The target was an HTH deoR-type domain-containing protein.

Target sequence: MSKRTLTITLQPDWKAALRQAGRRASARSYQGEVLNFESPGVFFGRMTERRWALVRSLQGQGEISLRELARRVERDVKRVHEDVQELLELGLVERGEGGGVVCPFATVHIDMELRAAA

Starting nanobody (numbered sequentially, not by an antibody scheme): QVQLVESGGGSVQAGGSLRLSCAASGVTFSIEAMGWFRQAPGKQREFVAAIDLDDGSTYYADSVKGRFTITRDNAKNTMYLQMDSLKPEDTAVYYCNAFQKKRKLVGASYWGQGTQVTVSS

The two are predicted to dock like this:
Amino acid sequence: MSKRTLTITLQPDWKAALRQAGRRASARSYQGEVLNFESPGVFFGRMTERRWALVRSLQGQGEISLRELARRVERDVKRVHEDVQELLELGLVERGEGGGVVCPFATVHIDMELRAAA
Amino acid sequence: QVQLVESGGGSVQAGGSLRLSCAASGVTFSIEAMGWFRQAPGKQREFVAAIDLDDGSTYYADSVKGRFTITRDNAKNTMYLQMDSLKPEDTAVYYCNAFQKKRKLVGASYWGQGTQVTVSS
């Protein structure tokens, strides 16, 4: 299957980034899908260790039911369901045709800088 | 989630004009910005133009200012790039890009597959 890449970035005020790219034409260009968080707190608050474990368990595994996923990560299925719903909303996982869950990204590239305030 | 399809590429002679279109489909409500990038052989993909869909502000790379115009059809999720006074240096694959708000402080962006523009001298 095709190898999709998701790049996760941290850009406060994404509209300002468009303005900066236009002025210098030097902004980075990512060829795949991008998911941007506008603050570190939002990123770390939504992408918890347990949610990352779900993404890692799904990568390269095709479609997996919620029950099987919960079994693999040794967690309560209701709690896994809640984390999967958040991952679906963020776009890190997708529903498969059979109603299970798939992580469609072979690579999740995280490209972030925390810069000192001016 | 959002699919972008470019059209309107082709070959023209220097000094000519082309109009590129980018149609967005899928879950398209909440697209907040769209833009164009281009990639010439052996070069990195570079910014060309963008439009903020909330307030209509437009942005252009210095190399295309005065020659290219980005517009949007308000009734559709379709963006256009009018390219006038084309130069051989404009030869590239042109990619459409869209930015979608997912949640408060979280957004996603998507790319089209590109359309070739060739300007011969």

All structures and binding outcomes described here were computed rather than measured.

## Mutant 1: K102L

K102L, in the binder's CDR3 loop, left predicted binding about the same and was not retained. Lys102 had rested against target Leu90, whereas leucine only grazed Leu35, Glu89 and Leu90, and binder Trp111 lost contact with target Gln31. The added hydrophobicity apparently found no snug site.

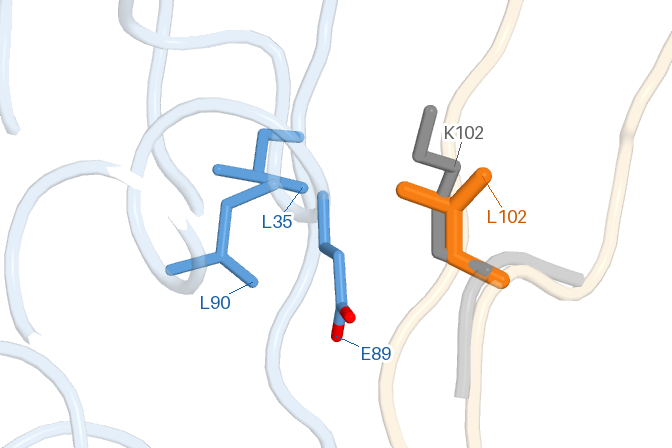
K102L is shown with target Leu35, Glu89 and Leu90, with the old side chain in gray, the new one in orange and target residues in blue. Each close-up shows one of several predicted models, with close polar atoms joined by dashes; the text counts only contacts that most of the models share.

## Mutant 2: R103N

The CDR3 mutation R103N scored below the parent sequence and was discarded. Arg103 had formed salt bridges with target Glu86 and Glu89 while lying against the like-charged Arg46. The mutant could not be placed reliably on the target, possibly because asparagine was too short to reach this polar patch.

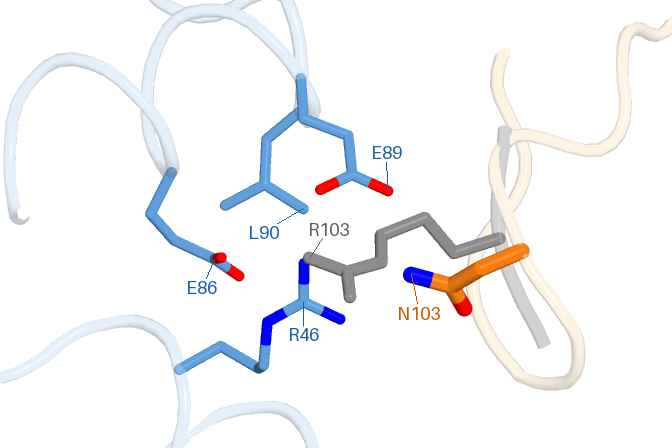
R103N is shown with target Arg46, Glu86, Glu89 and Leu90.

## Mutant 3: G107L

Predicted binding was weaker with G107L, also in CDR3, so glycine stayed. Gly107 had made a main-chain hydrogen bond with the backbone of target Asn36. Leucine gave no dependable binding geometry, suggesting that a side chain here interfered with that close pairing.

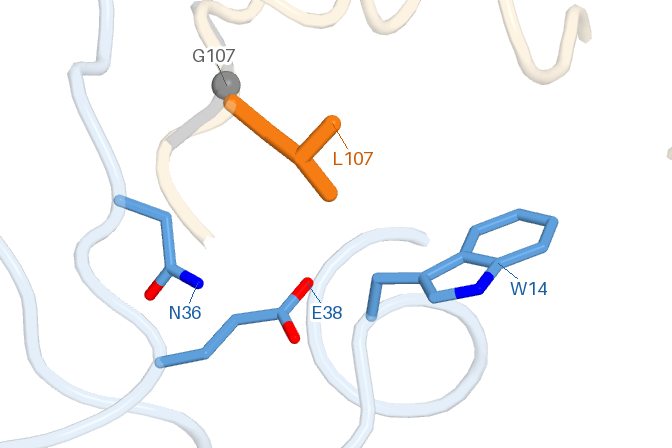
G107L is shown near target Trp14, Asn36 and Glu38.

## Mutant 4: A108M

The modelled interface improved with A108M, and this mutant became the parent sequence. Ala108 in CDR3 had only brushed target Val34 and Leu35, but methionine packed against Leu6, Glu33, Leu35 and Gly91. Its long, flexible, nonpolar side chain probably filled space that alanine had left empty.

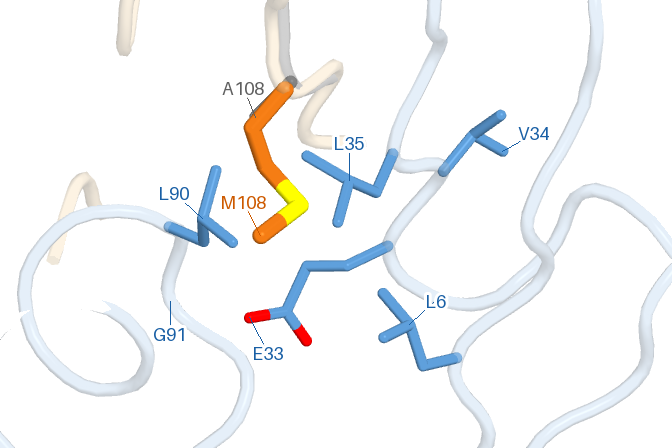
A108M is shown among target Leu6, Glu33, Val34, Leu35, Leu90 and Gly91.

## Mutant 5: K104S

K104S was predicted to destabilize the complex and was dropped. Lys104 in CDR3 had made marginal contact with target Val42, and serine merely skimmed Val42 and Arg46. Binder Val106 and Met108 gained packing against target Leu90 and Val34, respectively, while binder Ala33 lost contact with target Trp14. These mixed changes did not clearly explain the result.

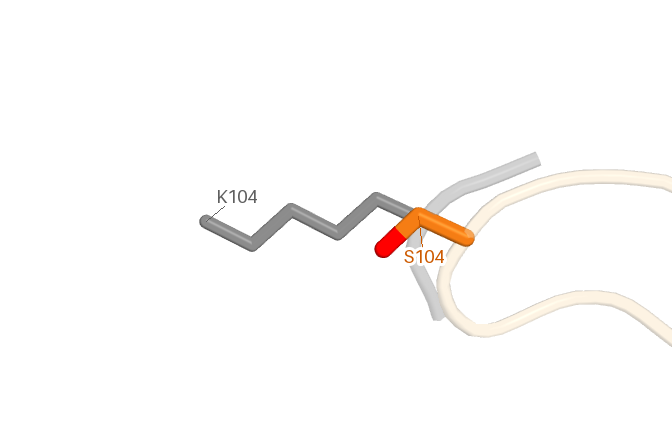
K104S is shown with no target residue close enough to be drawn.

## Mutant 6: G107D

G107D scored far below the parent sequence and was rejected. In place of glycine's backbone pairing with target Asn36, the model offered no trustworthy arrangement of the complex. Aspartate may have crowded the site as leucine had, with its negative charge near target Glu38 as a further penalty.

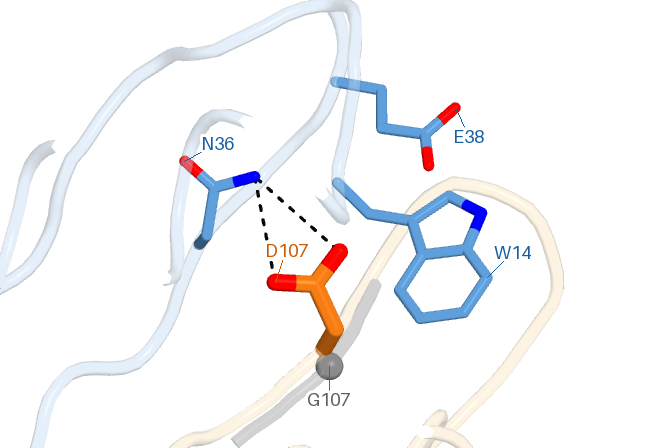
G107D is shown near target Trp14, Asn36 and Glu38.

## Mutant 7: S109Y

S109Y, in CDR3, was predicted to be harmless but of no real benefit, and was not kept. Tyrosine preserved serine's backbone hydrogen bond with target Val34 and added packing against Asn36. Changes elsewhere may have offset one another: binder Met108, for example, traded target Gly91 for Val34, and the hydrogen bonding of binder Trp111 moved from the backbone of target Tyr30 to that of Gly32.

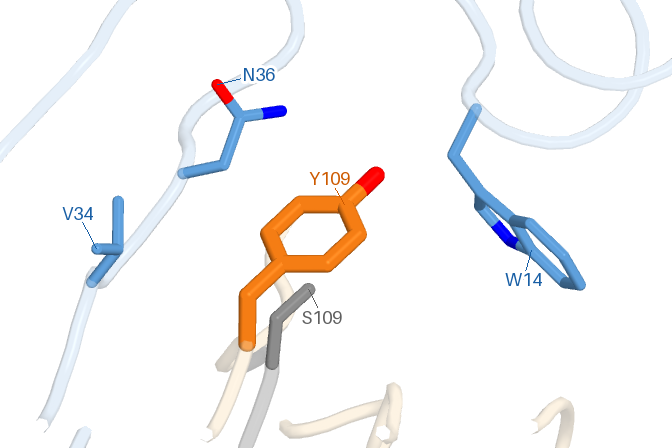
S109Y is shown with target Trp14, Val34 and Asn36.

## Mutant 8: S109I

Predicted binding was stronger with S109I, which joined A108M in the parent sequence. Isoleucine kept the backbone bond to target Val34 and nestled against Ala17, Leu18, Ala21 and Val34, a nonpolar patch likely to suit it better than serine. In the binder framework, Phe37 gained contact with target Arg19 and Gly22, and Arg45 with Gly22, although binder Ala50, Tyr59 and Trp111 gave up interactions.

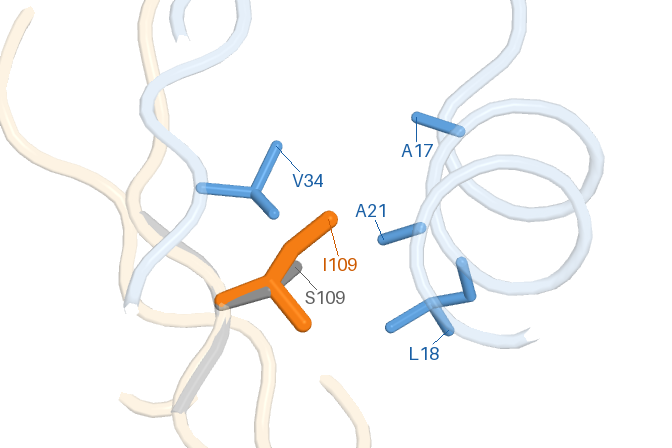
S109I is shown with target Ala17, Leu18, Ala21 and Val34.

## Mutant 9: V106D

The modelled interface deteriorated sharply with V106D, and valine was retained. Val106 in CDR3 had sat against target Leu35, Phe37 and Leu90, whereas the mutant's placement was uncertain. Burying a carboxylate among these hydrophobic residues would probably strip it of water without supplying a polar partner.

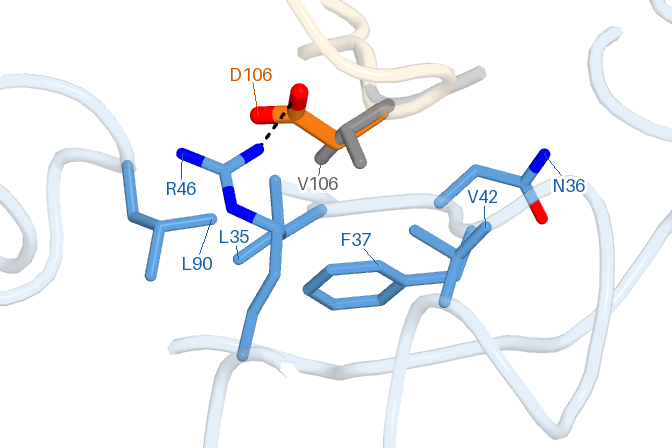
V106D is shown with target residues including Leu35, Phe37 and Leu90.

## Mutant 10: I109F

I109F weakened predicted binding and was not adopted. Phenylalanine maintained the backbone bond to target Val34 and the packing with Ala17, Leu18 and Val34, but lost Ala21. Binder Val106 also lost target Leu90, although binder Arg45 gained target Ala25. As with tyrosine, an aromatic ring seemed to fit less well than a branched aliphatic group.

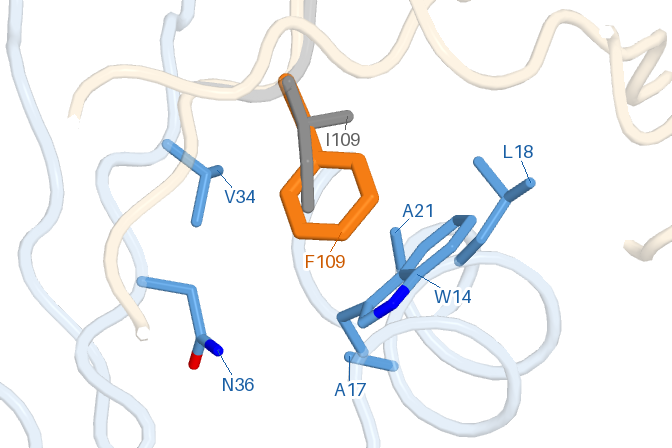
I109F is shown with target residues including Ala17, Leu18, Ala21 and Val34.

## Mutant 11: Y110D

Y110D, at the end of CDR3, was predicted to be very harmful and was set aside. Tyr110 had lain against target Glu33, and no reliable complex emerged with aspartate. Removing the ring while placing a negative charge beside that glutamate plausibly replaced packing with repulsion.

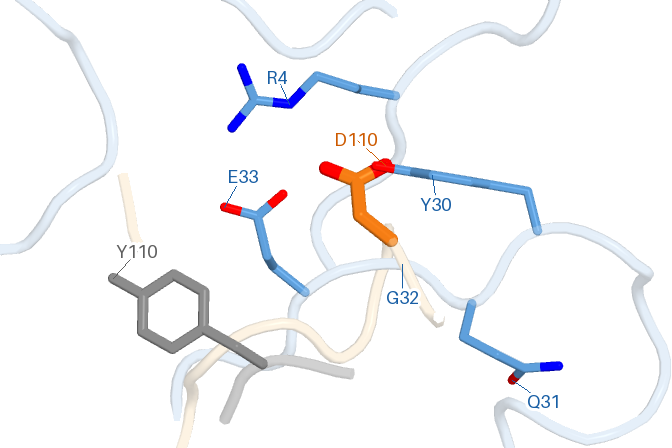
Y110D is shown laid onto the earlier design's pose, with target Arg4, Tyr30, Gln31, Gly32 and Glu33.

## Mutant 12: I109V

I109V scored above the parent sequence and was carried forward with Met108. Valine retained the backbone bond to target Val34 and packed against Leu18 and Val34, giving up Ala17 and Ala21. Meanwhile, binder Arg45, Ala50 and Phe99 gained contact with target Ala25, Trp14 and Ala17, respectively. The smaller branched side chain may have let the surrounding surfaces settle closer together.

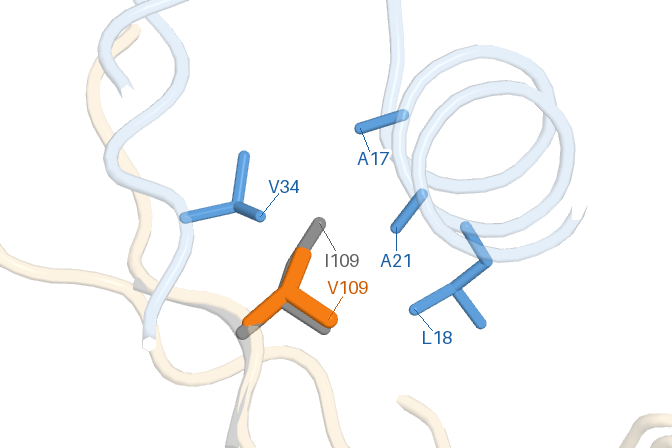
I109V is shown with target Ala17, Leu18, Ala21 and Val34.

## Mutant 13: F99I

With F99I, predicted binding was much weaker, and the parent sequence stood. Phe99 in CDR3 had covered target Trp14, Ala17 and Leu18, but isoleucine scarcely reached Leu18. Binder Ala50 and Tyr59 also lost target Trp14, and binder Val106 lost target Leu90, suggesting that the broad ring had supported packing beyond its own site.

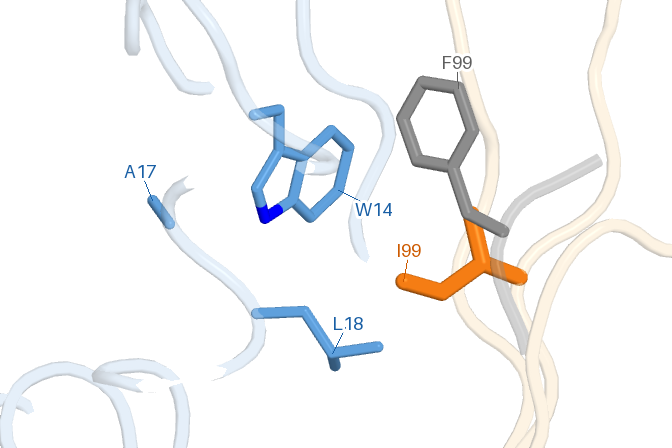
F99I is shown with target Trp14, Ala17 and Leu18.

## Mutant 14: R103Q

R103Q scored about level with the parent sequence, which kept arginine. The salt bridge to target Glu86 disappeared, but so did the like-charge pairing with Arg46. Glutamine instead hydrogen-bonded to target Arg46, Glu86 and Glu89 and packed against Glu89 and Leu90. Taken with R103N, this implied that reach and polarity mattered more than positive charge.

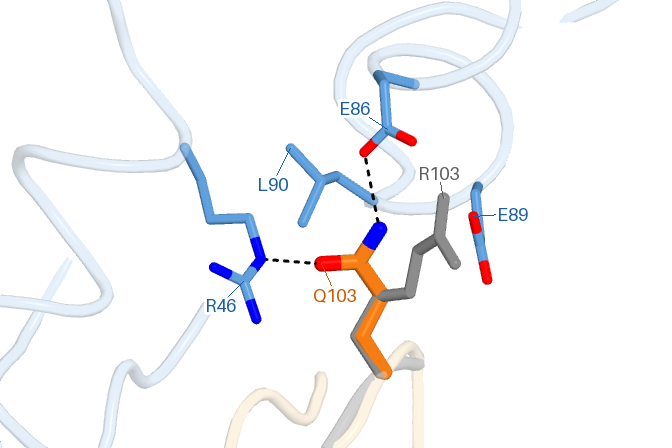
R103Q is shown with target Arg46, Glu86, Glu89 and Leu90.

## Mutant 15: G107Y

G107Y was predicted to destabilize the complex severely and was discarded. Tyrosine preserved the backbone bond with target Asn36 and leaned on Trp14 and Glu38, but the nanobody shifted. Binder Phe37 lost target Leu18, Arg19 and Gly22, while binder Arg45 and Phe47 found new contacts. Making room for the ring apparently cost more than its packing returned.

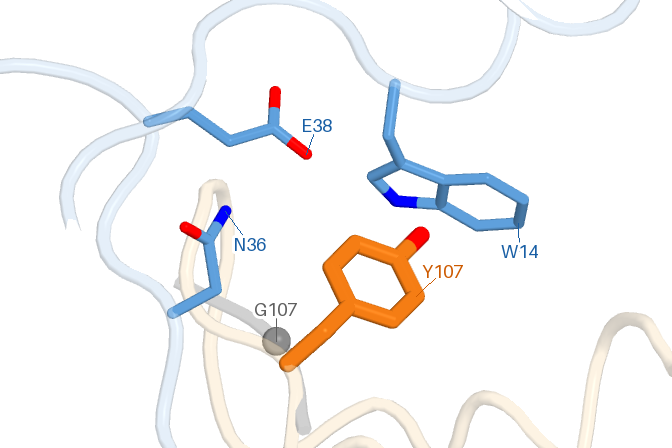
G107Y is shown near target Trp14, Asn36 and Glu38.

## Mutant 16: A98M

The modelled interface deteriorated with A98M, near the start of CDR3, and alanine remained. Both side chains made only glancing contact with target Leu18, so the contacts did not account for the difference.

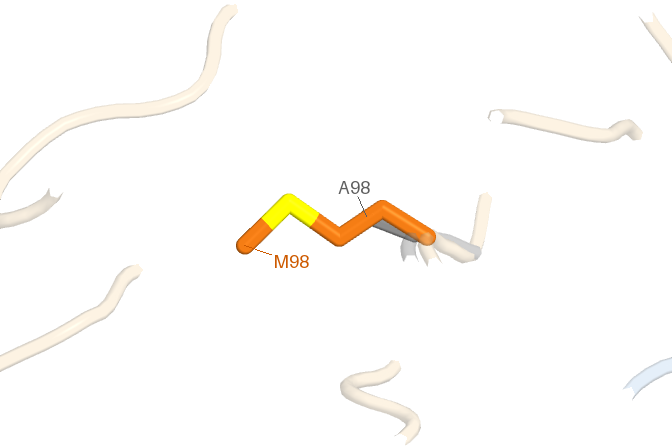
A98M is shown with no target residue near enough to be drawn.

## Mutant 17: F99L

F99L greatly weakened predicted binding and was not retained. Leucine still packed against target Trp14 but lost phenylalanine's contacts with Ala17 and Leu18. Together with F99I, this suggested that hydrophobicity alone was insufficient and that the size and flat face of the ring mattered.

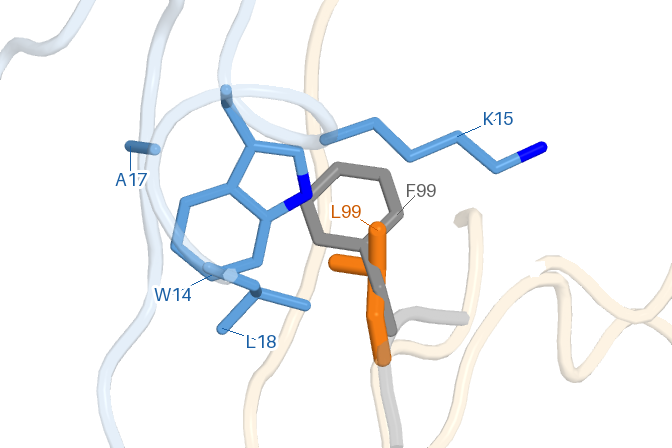
F99L is shown with target Trp14, Lys15, Ala17 and Leu18.

## Final design and target preferences

The best design carried A108M+S109V relative to the starting nanobody. Its predicted binding was far stronger than at the start, and its interface was modelled with confidence.

Final sequence: QVQLVESGGGSVQAGGSLRLSCAASGVTFSIEAMGWFRQAPGKQREFVAAIDLDDGSTYYADSVKGRFTITRDNAKNTMYLQMDSLKPEDTAVYYCNAFQKKRKLVGMVYWGQGTQVTVSS

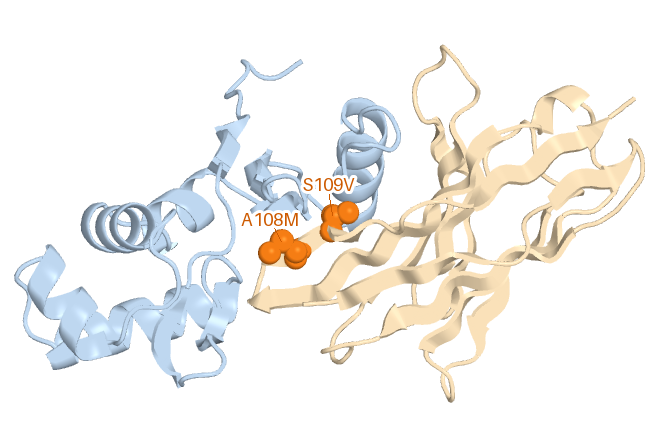
The final complex is shown with the target in pale blue, the binder in pale orange and the side chains that differ from the start as orange spheres.

The predictions favored a CDR3 that paired along the target's backbone, with binder Leu105, Gly107 and Val109 hydrogen-bonded to target Glu38, Asn36 and Val34, respectively. Nonpolar binder side chains flanked this pairing: valine at 106 against target Leu35, Phe37 and Leu90, a long methionine at 108 reaching target Leu6, and a compact branched residue at 109, preferably valine, against target Leu18.

They also favored aromatic rings at binder 99, facing the target's Trp14 helix, and at 110, beside target Glu33. Binder 103 suited a long polar residue, arginine or glutamine, able to reach target Glu86 and Glu89. Binder Phe37, Tyr59 and Trp111 added packing along the same helix, though none was varied.

The predictions argued against replacing binder Gly107, placing aspartate at 106 or 110, exchanging Phe99 for a smaller aliphatic residue, shortening 103 to asparagine or enlarging 109 to a ring. K104S and A98M were also disfavored, for reasons the contacts left unclear.